A binder at this site on a TrmH family RNA methyltransferase, from a Candidatus Saccharibacteria bacterium, had to meet two kinds of chemistry at once. Across a helix and nearby loops, arginines, lysines, a histidine and an aspartate lay beside isoleucines, a leucine and a proline. The problem was to cover the nonpolar surface without cutting the polar groups off from water or a partner.

The target sequence was: MRKNCLVAVDIRSTHNIGSLFRTCDGFNSDLWLVGICPKPNFQGDDRLPHIVRKIEKDISKTALGAEKTVRWHSAHNLNECIKKLREHGYRIVAIEQNTKSKNLYEFDSDDRPVAIILGREVEGLSELELNLCDEIYEIPMHGKKESFNVSVVAGIALYQISKND

The starting binder, a 122-residue nanobody, was: QVQLQESGGGSVQAGGSLKLSCAASGRTFSIELMGWFRQAPGQDREFVATIDRDGDTHYADSVKGRFTISRDNAKNTGYLQMNSLKPEDTAVYYCAAFLDYHEASYAKVAYWGQGTQVTVSS

Structure prediction before any mutation:
């Protein structure tokens, strides 16, 4: 089975990050925390200790321990993250509503592992960030809302992209 | 850009009280965490207290129970009420602003105030 990963770009909600950890656990996927994301404690962490304790407590509310078992990584920005993922042969796939996007239902698997790029809750991914990605897919919305919660997007995308594994 | 202006420092006898203020101006909507640090001569700058937008506070053990941090988000102003002052509290007190709660570190204070001297006589 290929090991896919999720890449969270500037996702600021501890609730969403904890849910992403839990989703990654369910799909046996790595999680990348890129830019400004709440993070568990790590070696060399220079953050204020009481802030780290609060962040870990808040992440655990939705991660339910997955933050301790899921392998996770960080990067300062998406370009840095993608360089590392390309060195390991990852297909770089953004999930974003965009004029160049395809319906995610059309996703066609190959032998490469997939990195699924998820953007900021409100702003999404910038055009510069989208230009770094190999492909852009969207999950069509048929109701009145303009977007899904990012953790729902993650589950749908991992399920669809992993279905032929 | 954010500017921080401290006020309220001065001299006081041990056991006395002072209230420091830190007025923020500029792009103040970007401040997620405010704090106070202090530096005595010949020592490193040390953490005193923080307060987030929701009013959650944290204090250094050395000041817990004596100092109270607060903020008025409408006025973009933070306060540090200092009671039961001791000579060991003598220091320059600095207001600090953090733009990103999740990245808050001593090395990543986004803006510092100029400092205000607090002197506590025995």
């Amino acid at each position: 089975m290929r090991k896919n990963c999720l890449v969270a770009v500037d996702i600021r909600s501890t609730h969403n990050i904890g849910s992403l950890f839990r989703t990654c656990d369910g799909f046996n996927s790595d999680l990348w925390l890129v830019g400004i994301c709440p993070k568990p404690n790590f070696q060399g962490d220079d953050r204020l200790p009481h802030i780290v304790r609060k962040i870990e407590k808040d992440i655990s509310k939705t991660a339910l321990g997955a933050e301790k078992t899921v392998r996770w990584h960080s990067a300062h920005n998406l370009n840095e993250c993608i360089k590392k993922l390309r060195e390991h042969g990852y297909r770089i796939v953004a999930i974003e509503q965009n004029t160049k996007s395809k319906n995610l239902y059309e996703f066609d698997s190959d032998d490469r592992p997939v990195a699924i790029i998820l953007g900021r809750e409100v702003e999404g991914l910038s055009e510069l960030e989208l230009n770094l990605c190999d492909e852009i897919y969207e999950i069509p919305m048929h109701g009145k809302k303009e977007s899904f919660n990012v953790s729902v997007v993650a589950g749908i995308a991992l399920y669809q992209i992993s279905k032929n594994d | 850009q954010v500017q921080l202006q401290e006020s309220g420092g001065g001299s006081v006898q041990a056991g006395g009280s002072l209230k420091l203020s830190c007025a923020a101006s500029g792009r103040t909507f970007s401040i997620e965490l405010m704090g106070w640090f202090r530096q005595a001569p010949g020592q490193d700058r040390e953490f005193v207290a923080t307060i987030d937008r929701d009013g959650d506070t944290h204090y250094a053990d050395s000041v817990k129970g004596r100092f109270t941090i607060s903020r008025d988000n409408a006025k973009n102003t933070g306060y540090l009420q200092m009671n039961s002052l001791k000579p060991e509290d003598t220091a320059v007190y600095y207001c600090a602003a953090f733009l990103d709660y999740h990245e808050a570190s001593y090395a990543k204070v986004a803006y510092w105030g100029q400092g205000t001297q607090v002197t506590v006589s025995s």

All structures and binding effects here were computed rather than measured, and may be mistaken. Numbering runs sequentially along each chain and follows no antibody scheme.

In the starting model, binder Thr50 hydrogen-bonded to target His50, with binder Phe47 and His58 packed against the same residue. In CDR1, Glu32 formed a salt bridge with target Arg12 and Leu33 lay against target Ile51. CDR3 supplied the remaining contacts. Each variant was made from, and compared with, the working design, meaning the best one up to that point.

## Variant 1: p.Thr50Ser

Consider p.Thr50Ser in CDR2: relative to the starting design, predicted affinity was sharply lowered. The threonine had hydrogen-bonded to target His50, whereas the serine variant could not be placed reliably on the target. Serine retains a hydroxyl, so the missing methyl may have mattered, either for packing or for orienting that bond.

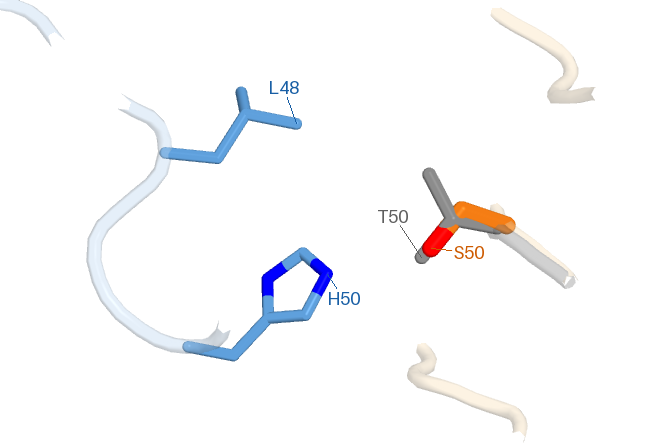
The p.Thr50Ser variant is laid onto the earlier pose, with the old side chain gray, the new one orange, and target Leu48 and His50 blue. Each close-up shows one of several predicted models, with close polar atoms joined by dashes; the description keeps to bonds found in a majority of the models.

## Variant 2: p.Asp56Pro

When p.Asp56Pro was made in CDR2, predicted binding went down. The aspartate had only grazed target Lys54, yet the variant had no dependable binding geometry. With so little contact to lose, the cost may have come from proline restricting the loop's backbone.

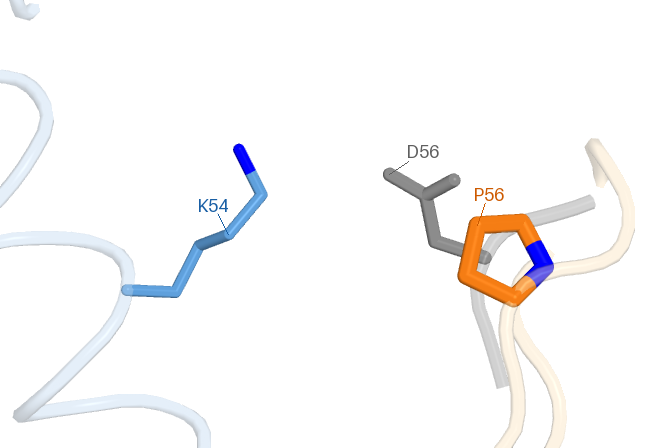
Binder p.Asp56Pro is shown beside target Lys54.

## Variant 3: p.Leu99Ala and p.Asp100Thr

The CDR3 pair p.Leu99Ala and p.Asp100Thr drew a flag for a predicted loss of affinity. Binder Leu99 had brushed target Arg12, and alanine made no lasting contact. Binder Asp100 had formed a salt bridge with target Arg12 and rested against Ile36, while threonine scarcely reached either. Binder His102 also lost its hydrogen bond to the Arg12 backbone. A looser hold around that arginine was a plausible cause, though neither mutation was tested alone.

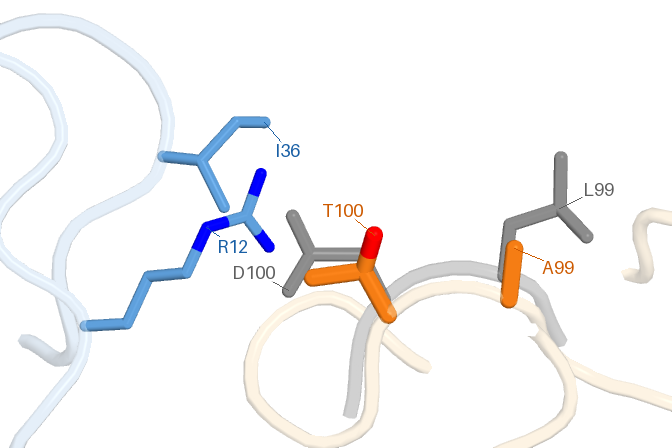
Binder p.Leu99Ala and p.Asp100Thr are shown with target Arg12 and Ile36.

## Variant 4: p.Asp56Glu and p.Ser105Asp

Swapping in p.Asp56Glu and p.Ser105Asp left a much weaker binder in the prediction. Binder Asp56 had been at the edge of contact with target Lys54, and Ser105 in CDR3 had lain against target Asp46 and Arg47. No trustworthy pose emerged for the variant. A new carboxylate near target Asp46 might have been repelled, but this pair could not separate the two effects.

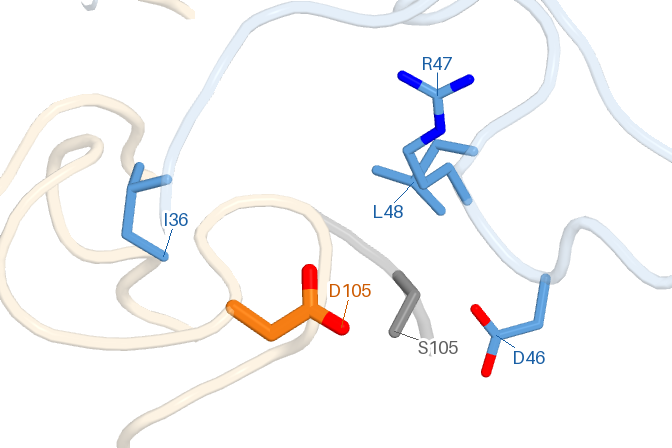
Binder p.Ser105Asp is overlaid on the earlier pose near target Ile36, Asp46, Arg47 and Leu48.

## Variant 5: p.Ala104Tyr and p.Ser105Tyr

The variant carrying p.Ala104Tyr and p.Ser105Tyr was expected to bind far less avidly than the working design. In CDR3, Ala104 had made a backbone-to-backbone hydrogen bond with target Leu48, and Ser105 had met target Asp46 and Arg47. The variant's placement was uncertain. Backbone pairing requires a close approach, which two aromatic rings may have prevented.

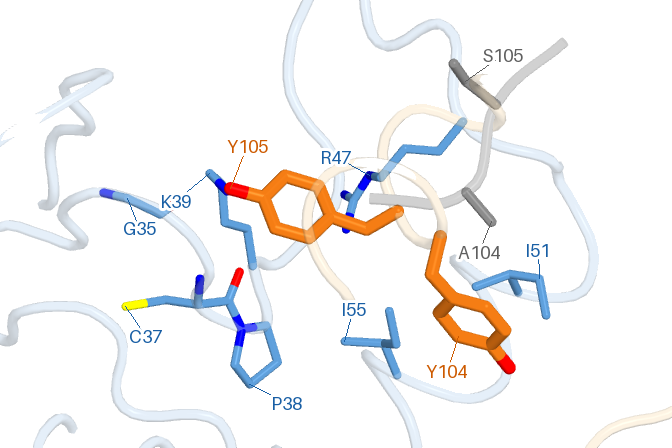
Binder p.Ala104Tyr and p.Ser105Tyr are laid onto the earlier pose among target residues including Pro38, Lys39, Arg47 and Ile51.

## Variant 6: p.Glu103Tyr

With p.Glu103Tyr in CDR3, computed affinity was greatly lowered relative to the working design. The glutamate had formed a salt bridge with target Lys39, and the tyrosine variant found no convincing pose. Lost charge and added bulk were both possible explanations.

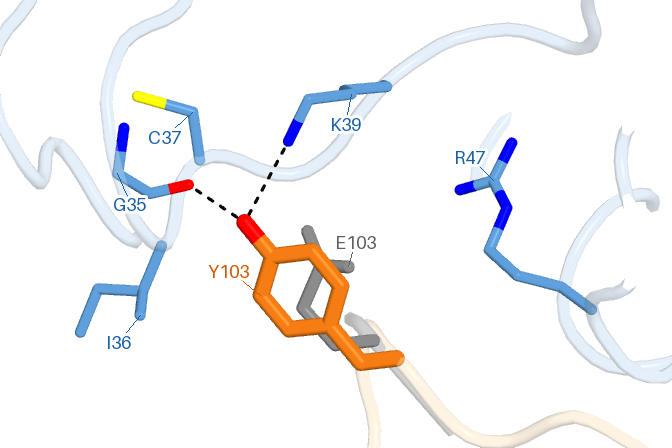
Binder p.Glu103Tyr is shown with target Gly35, Ile36, Cys37, Lys39 and Arg47.

## Variant 7: p.Thr50Asn and p.Asp100Trp

Making p.Thr50Asn and p.Asp100Trp together sent predicted binding steeply down. Binder Thr50 had bonded to target His50, and binder Asp100 had engaged target Arg12 and Ile36. The new complex was too uncertain to assign contacts. Two separate parts of the interface had changed, and either could have accounted for the loss.

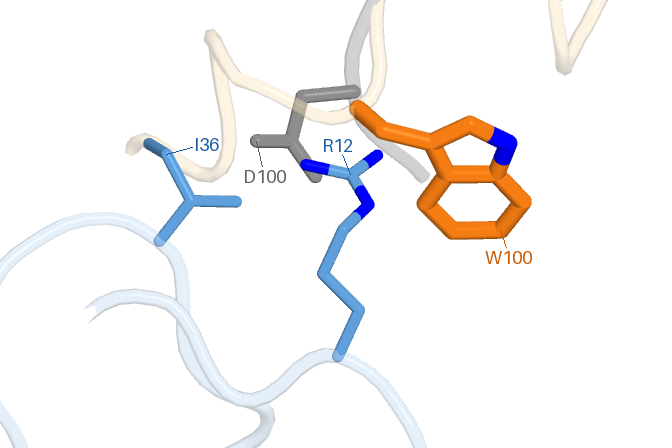
Binder p.Asp100Trp is superimposed on the earlier pose beside target Arg12 and Ile36.

## Variant 8: p.Thr50Phe and p.His102Tyr

The flag on p.Thr50Phe with p.His102Tyr was a modelled loss of affinity. Phenylalanine removed the hydroxyl that had bonded to target His50. In CDR3, His102 had hydrogen-bonded to the backbone of target Arg12 and lain against Pro38 and Ile55. Both replacements were larger, but without a reliable pose, crowding remained a guess.

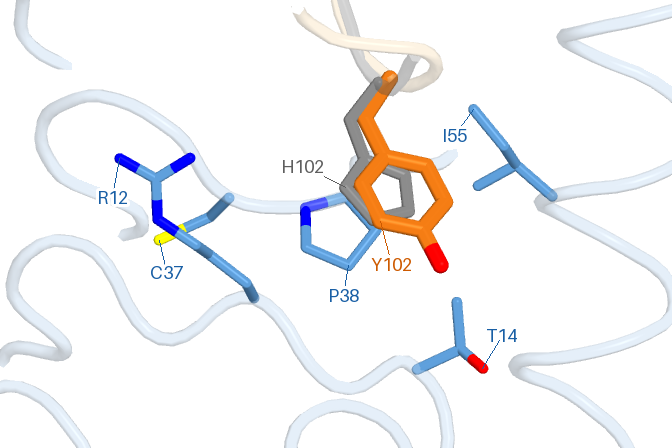
Binder p.His102Tyr is shown with target Arg12, Thr14, Cys37, Pro38 and Ile55.

## Variant 9: p.Asp100Pro and p.His102Pro

With p.Asp100Pro and p.His102Pro swapped in, the nanobody ended up a far weaker predicted binder. Both original residues had made polar contacts with target Arg12, and no clear binding arrangement survived. Two prolines may have distorted CDR3 as well as removing those side chains. The starting sequence was still the working design.

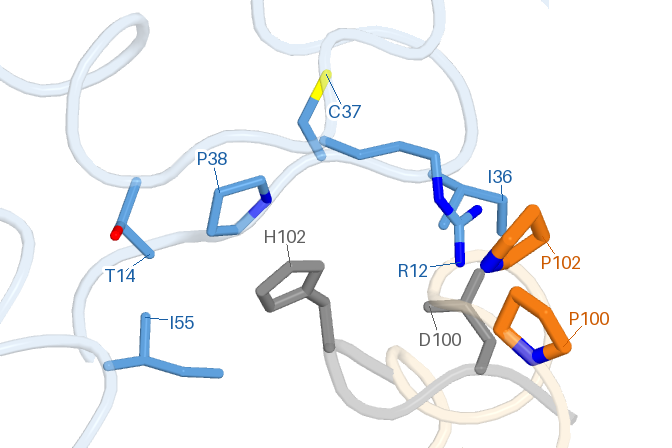
Binder p.Asp100Pro and p.His102Pro are laid onto the earlier pose near target Arg12, Ile36, Pro38 and Ile55.

## Variant 10: p.His102Leu

The p.His102Leu variant was predicted to bind more avidly than the working design. Leucine gave up the histidine's hydrogen bond to the backbone of target Arg12, kept the contacts with Pro38 and Ile55, and added packing against Arg12 and Ile36. Elsewhere, binder Tyr101 lost contact with target Ile51, and binder Glu103 lost its salt bridge to target Lys39.

A branched hydrocarbon apparently suited this largely nonpolar patch well enough to outweigh those losses, perhaps because burying it costs less than stripping water from a histidine. The mutation was carried forward into the working design.

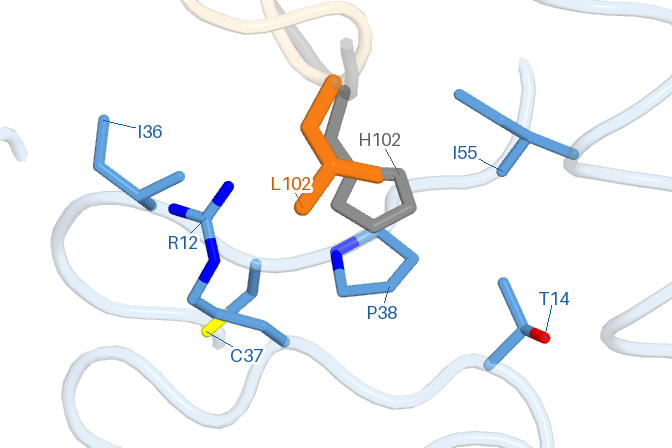
Binder p.His102Leu is shown among target Arg12, Thr14, Ile36, Cys37, Pro38 and Ile55.

## Variant 11: p.Leu102Tyr

Consider p.Leu102Tyr at the same position: against the new working design, modelled affinity was lowered. Tyrosine restored the hydrogen bond to the backbone of target Arg12 and packed against Arg12, Thr14, Cys37, Pro38 and Ile55, but dropped leucine's contact with Ile36. Binder Tyr101 regained target Ile51 and binder Glu103 regained its bridge to target Lys39, while binder Asp100 lost its bridge to target Arg12.

The contacts alone did not explain the result. Leucine's shape and nonpolar character may have counted for more than the recovered bonds, and it was retained.

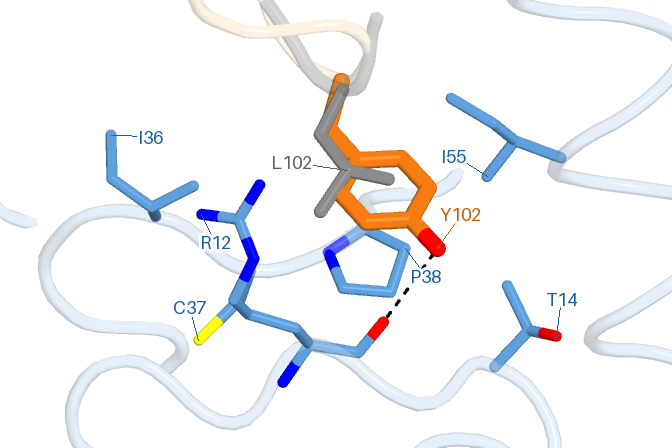
Binder p.Leu102Tyr is shown with target Arg12, Thr14, Ile36, Cys37, Pro38 and Ile55.

## Variant 12: p.Glu103Gln

When p.Glu103Gln was made, predicted binding stayed about where it was. In this working design the glutamate lay against target Ile36 without bridging to Lys39, and glutamine did likewise. The charge therefore seemed dispensable here, suggesting that tyrosine's earlier cost came from its shape, although that test had a different residue at binder position 102. Glutamate was kept.

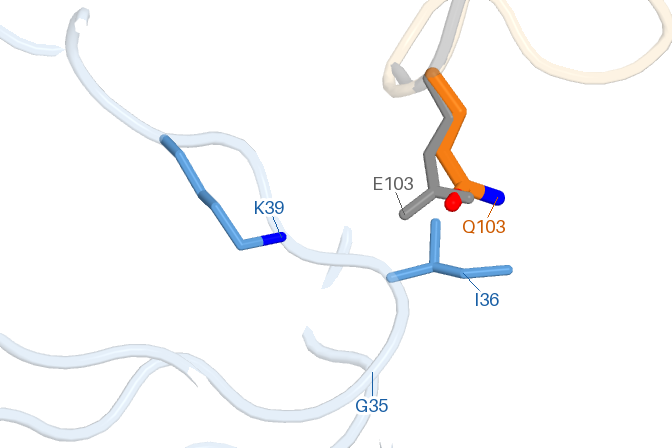
Binder p.Glu103Gln is shown beside target Gly35, Ile36 and Lys39.

## Variant 13: p.Asp56Glu

On its own, p.Asp56Glu was flagged as making little difference to predicted affinity. The longer side chain turned a glancing contact with target Lys54 into a salt bridge. Such pairs often yield little, because water competes for both charges and flexible side chains must be immobilized. The result also pointed toward p.Ser105Asp as the trouble in variant 4, though the backgrounds differed. The mutation was not adopted.

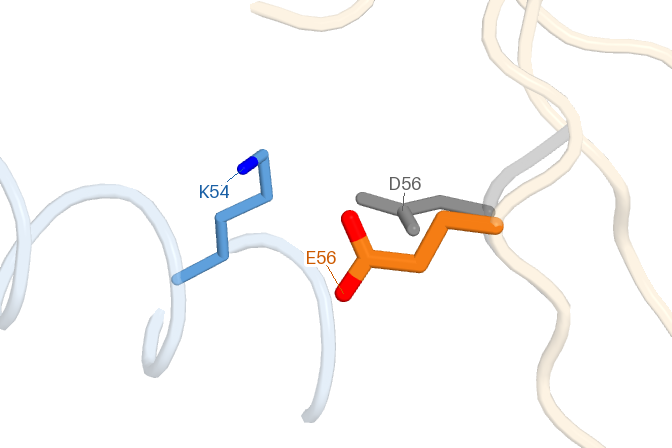
Binder p.Asp56Glu is shown with target Lys54.

## Variant 14: p.Ala104Tyr and p.Ser105Trp

Swapping in p.Ala104Tyr and p.Ser105Trp gave a binder computed to be much weaker. The original small residues had paired with the backbone of target Leu48 and rested against Asp46 and Arg47. As in variant 5, their aromatic replacements left the binder without a credible placement, again suggesting limited room.

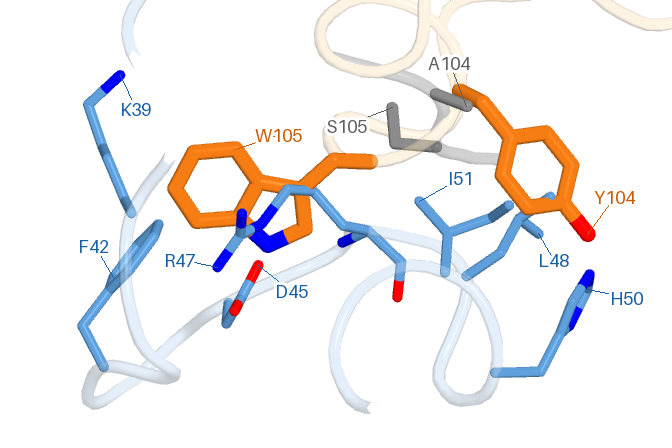
Binder p.Ala104Tyr and p.Ser105Trp are overlaid on the earlier pose among target residues including Phe42, Arg47, Leu48 and Ile51.

## Variant 15: p.Ala104Arg

The p.Ala104Arg variant was expected to bind far less avidly than the working design. Alanine's backbone had bonded to target Leu48, and with arginine the pose was unresolved. A change at binder position 104 was thus enough by itself for a large predicted loss. Bulk would fit both this result and the tyrosine variants, and repulsion from target Arg47 may have added to it here.

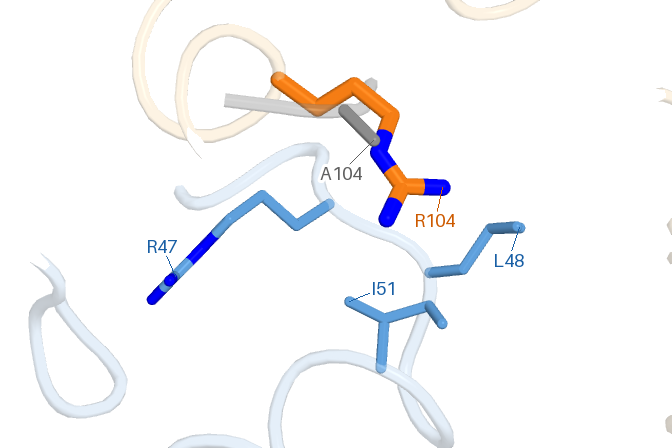
Binder p.Ala104Arg is shown near target Arg47, Leu48 and Ile51.

## Variant 16: p.Asp100Gln and p.Tyr106Leu

Consider p.Asp100Gln with p.Tyr106Leu, both in CDR3: relative to the working design, predicted affinity was greatly raised. Glutamine replaced the salt bridge to target Arg12 with a hydrogen bond. Where binder Tyr106 had packed against target Leu48, leucine only skimmed Asp46 and Leu48. Binder Tyr101 recovered its contact with target Ile51.

These modest changes did not readily explain so large a gain. The loop may have settled more comfortably, but neither mutation could be credited alone. Both were carried forward.

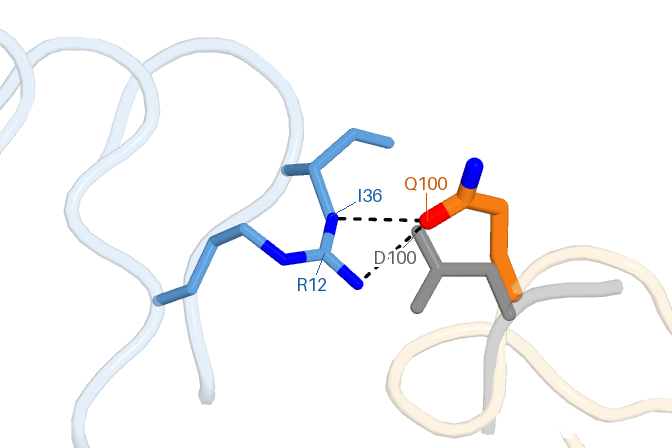
Binder p.Asp100Gln is shown with target Arg12 and Ile36.

## The final design

The best design overall combined p.Asp100Gln, p.His102Leu and p.Tyr106Leu. It was predicted to bind far better than the start, with a confidently modelled interface.

Its sequence was: QVQLQESGGGSVQAGGSLKLSCAASGRTFSIELMGWFRQAPGQDREFVATIDRDGDTHYADSVKGRFTISRDNAKNTGYLQMNSLKPEDTAVYYCAAFLQYLEASLAKVAYWGQGTQVTVSS

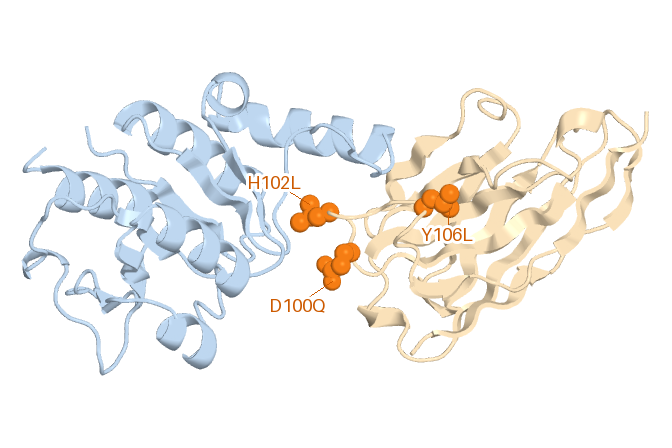
The final complex is shown with the target pale blue, the binder pale orange, and the side chains changed by p.Asp100Gln, p.His102Leu and p.Tyr106Leu as orange spheres.

## What the predictions favored

The predictions favored a medium-sized aliphatic side chain at binder position 102, where leucine met target Arg12, Ile36, Pro38 and Ile55 and outperformed histidine and tyrosine. They also favored neutral Gln100, hydrogen-bonded to target Arg12, in combination with Leu106, so those two binder residues are best kept together.

Around target His50, the preferred arrangement was binder Thr50 flanked by Phe47 and His58, and even serine was a poor substitute for that threonine. Along target Asp46 to Leu48, the models favored small binder residues: Ala104 for the backbone pairing and, less certainly, Ser105. Binder position 103 accepted glutamate or glutamine against target Ile36, and the retained glutamate again bridged to target Lys39 in the final model. Binder Glu32 met target Arg12, binder Leu33 and Tyr101 covered target Ile51, and binder Phe98 lay on target Leu48, though none of these was varied.

The predictions argued against bulk at binder position 104, alone or with 105, against tyrosine at 103, against the loop prolines tried, and probably against an acid at 105. Despite the site's positive charges, adding or keeping a salt bridge was a poor guide to predicted affinity, and side-chain size and fit appeared to matter more.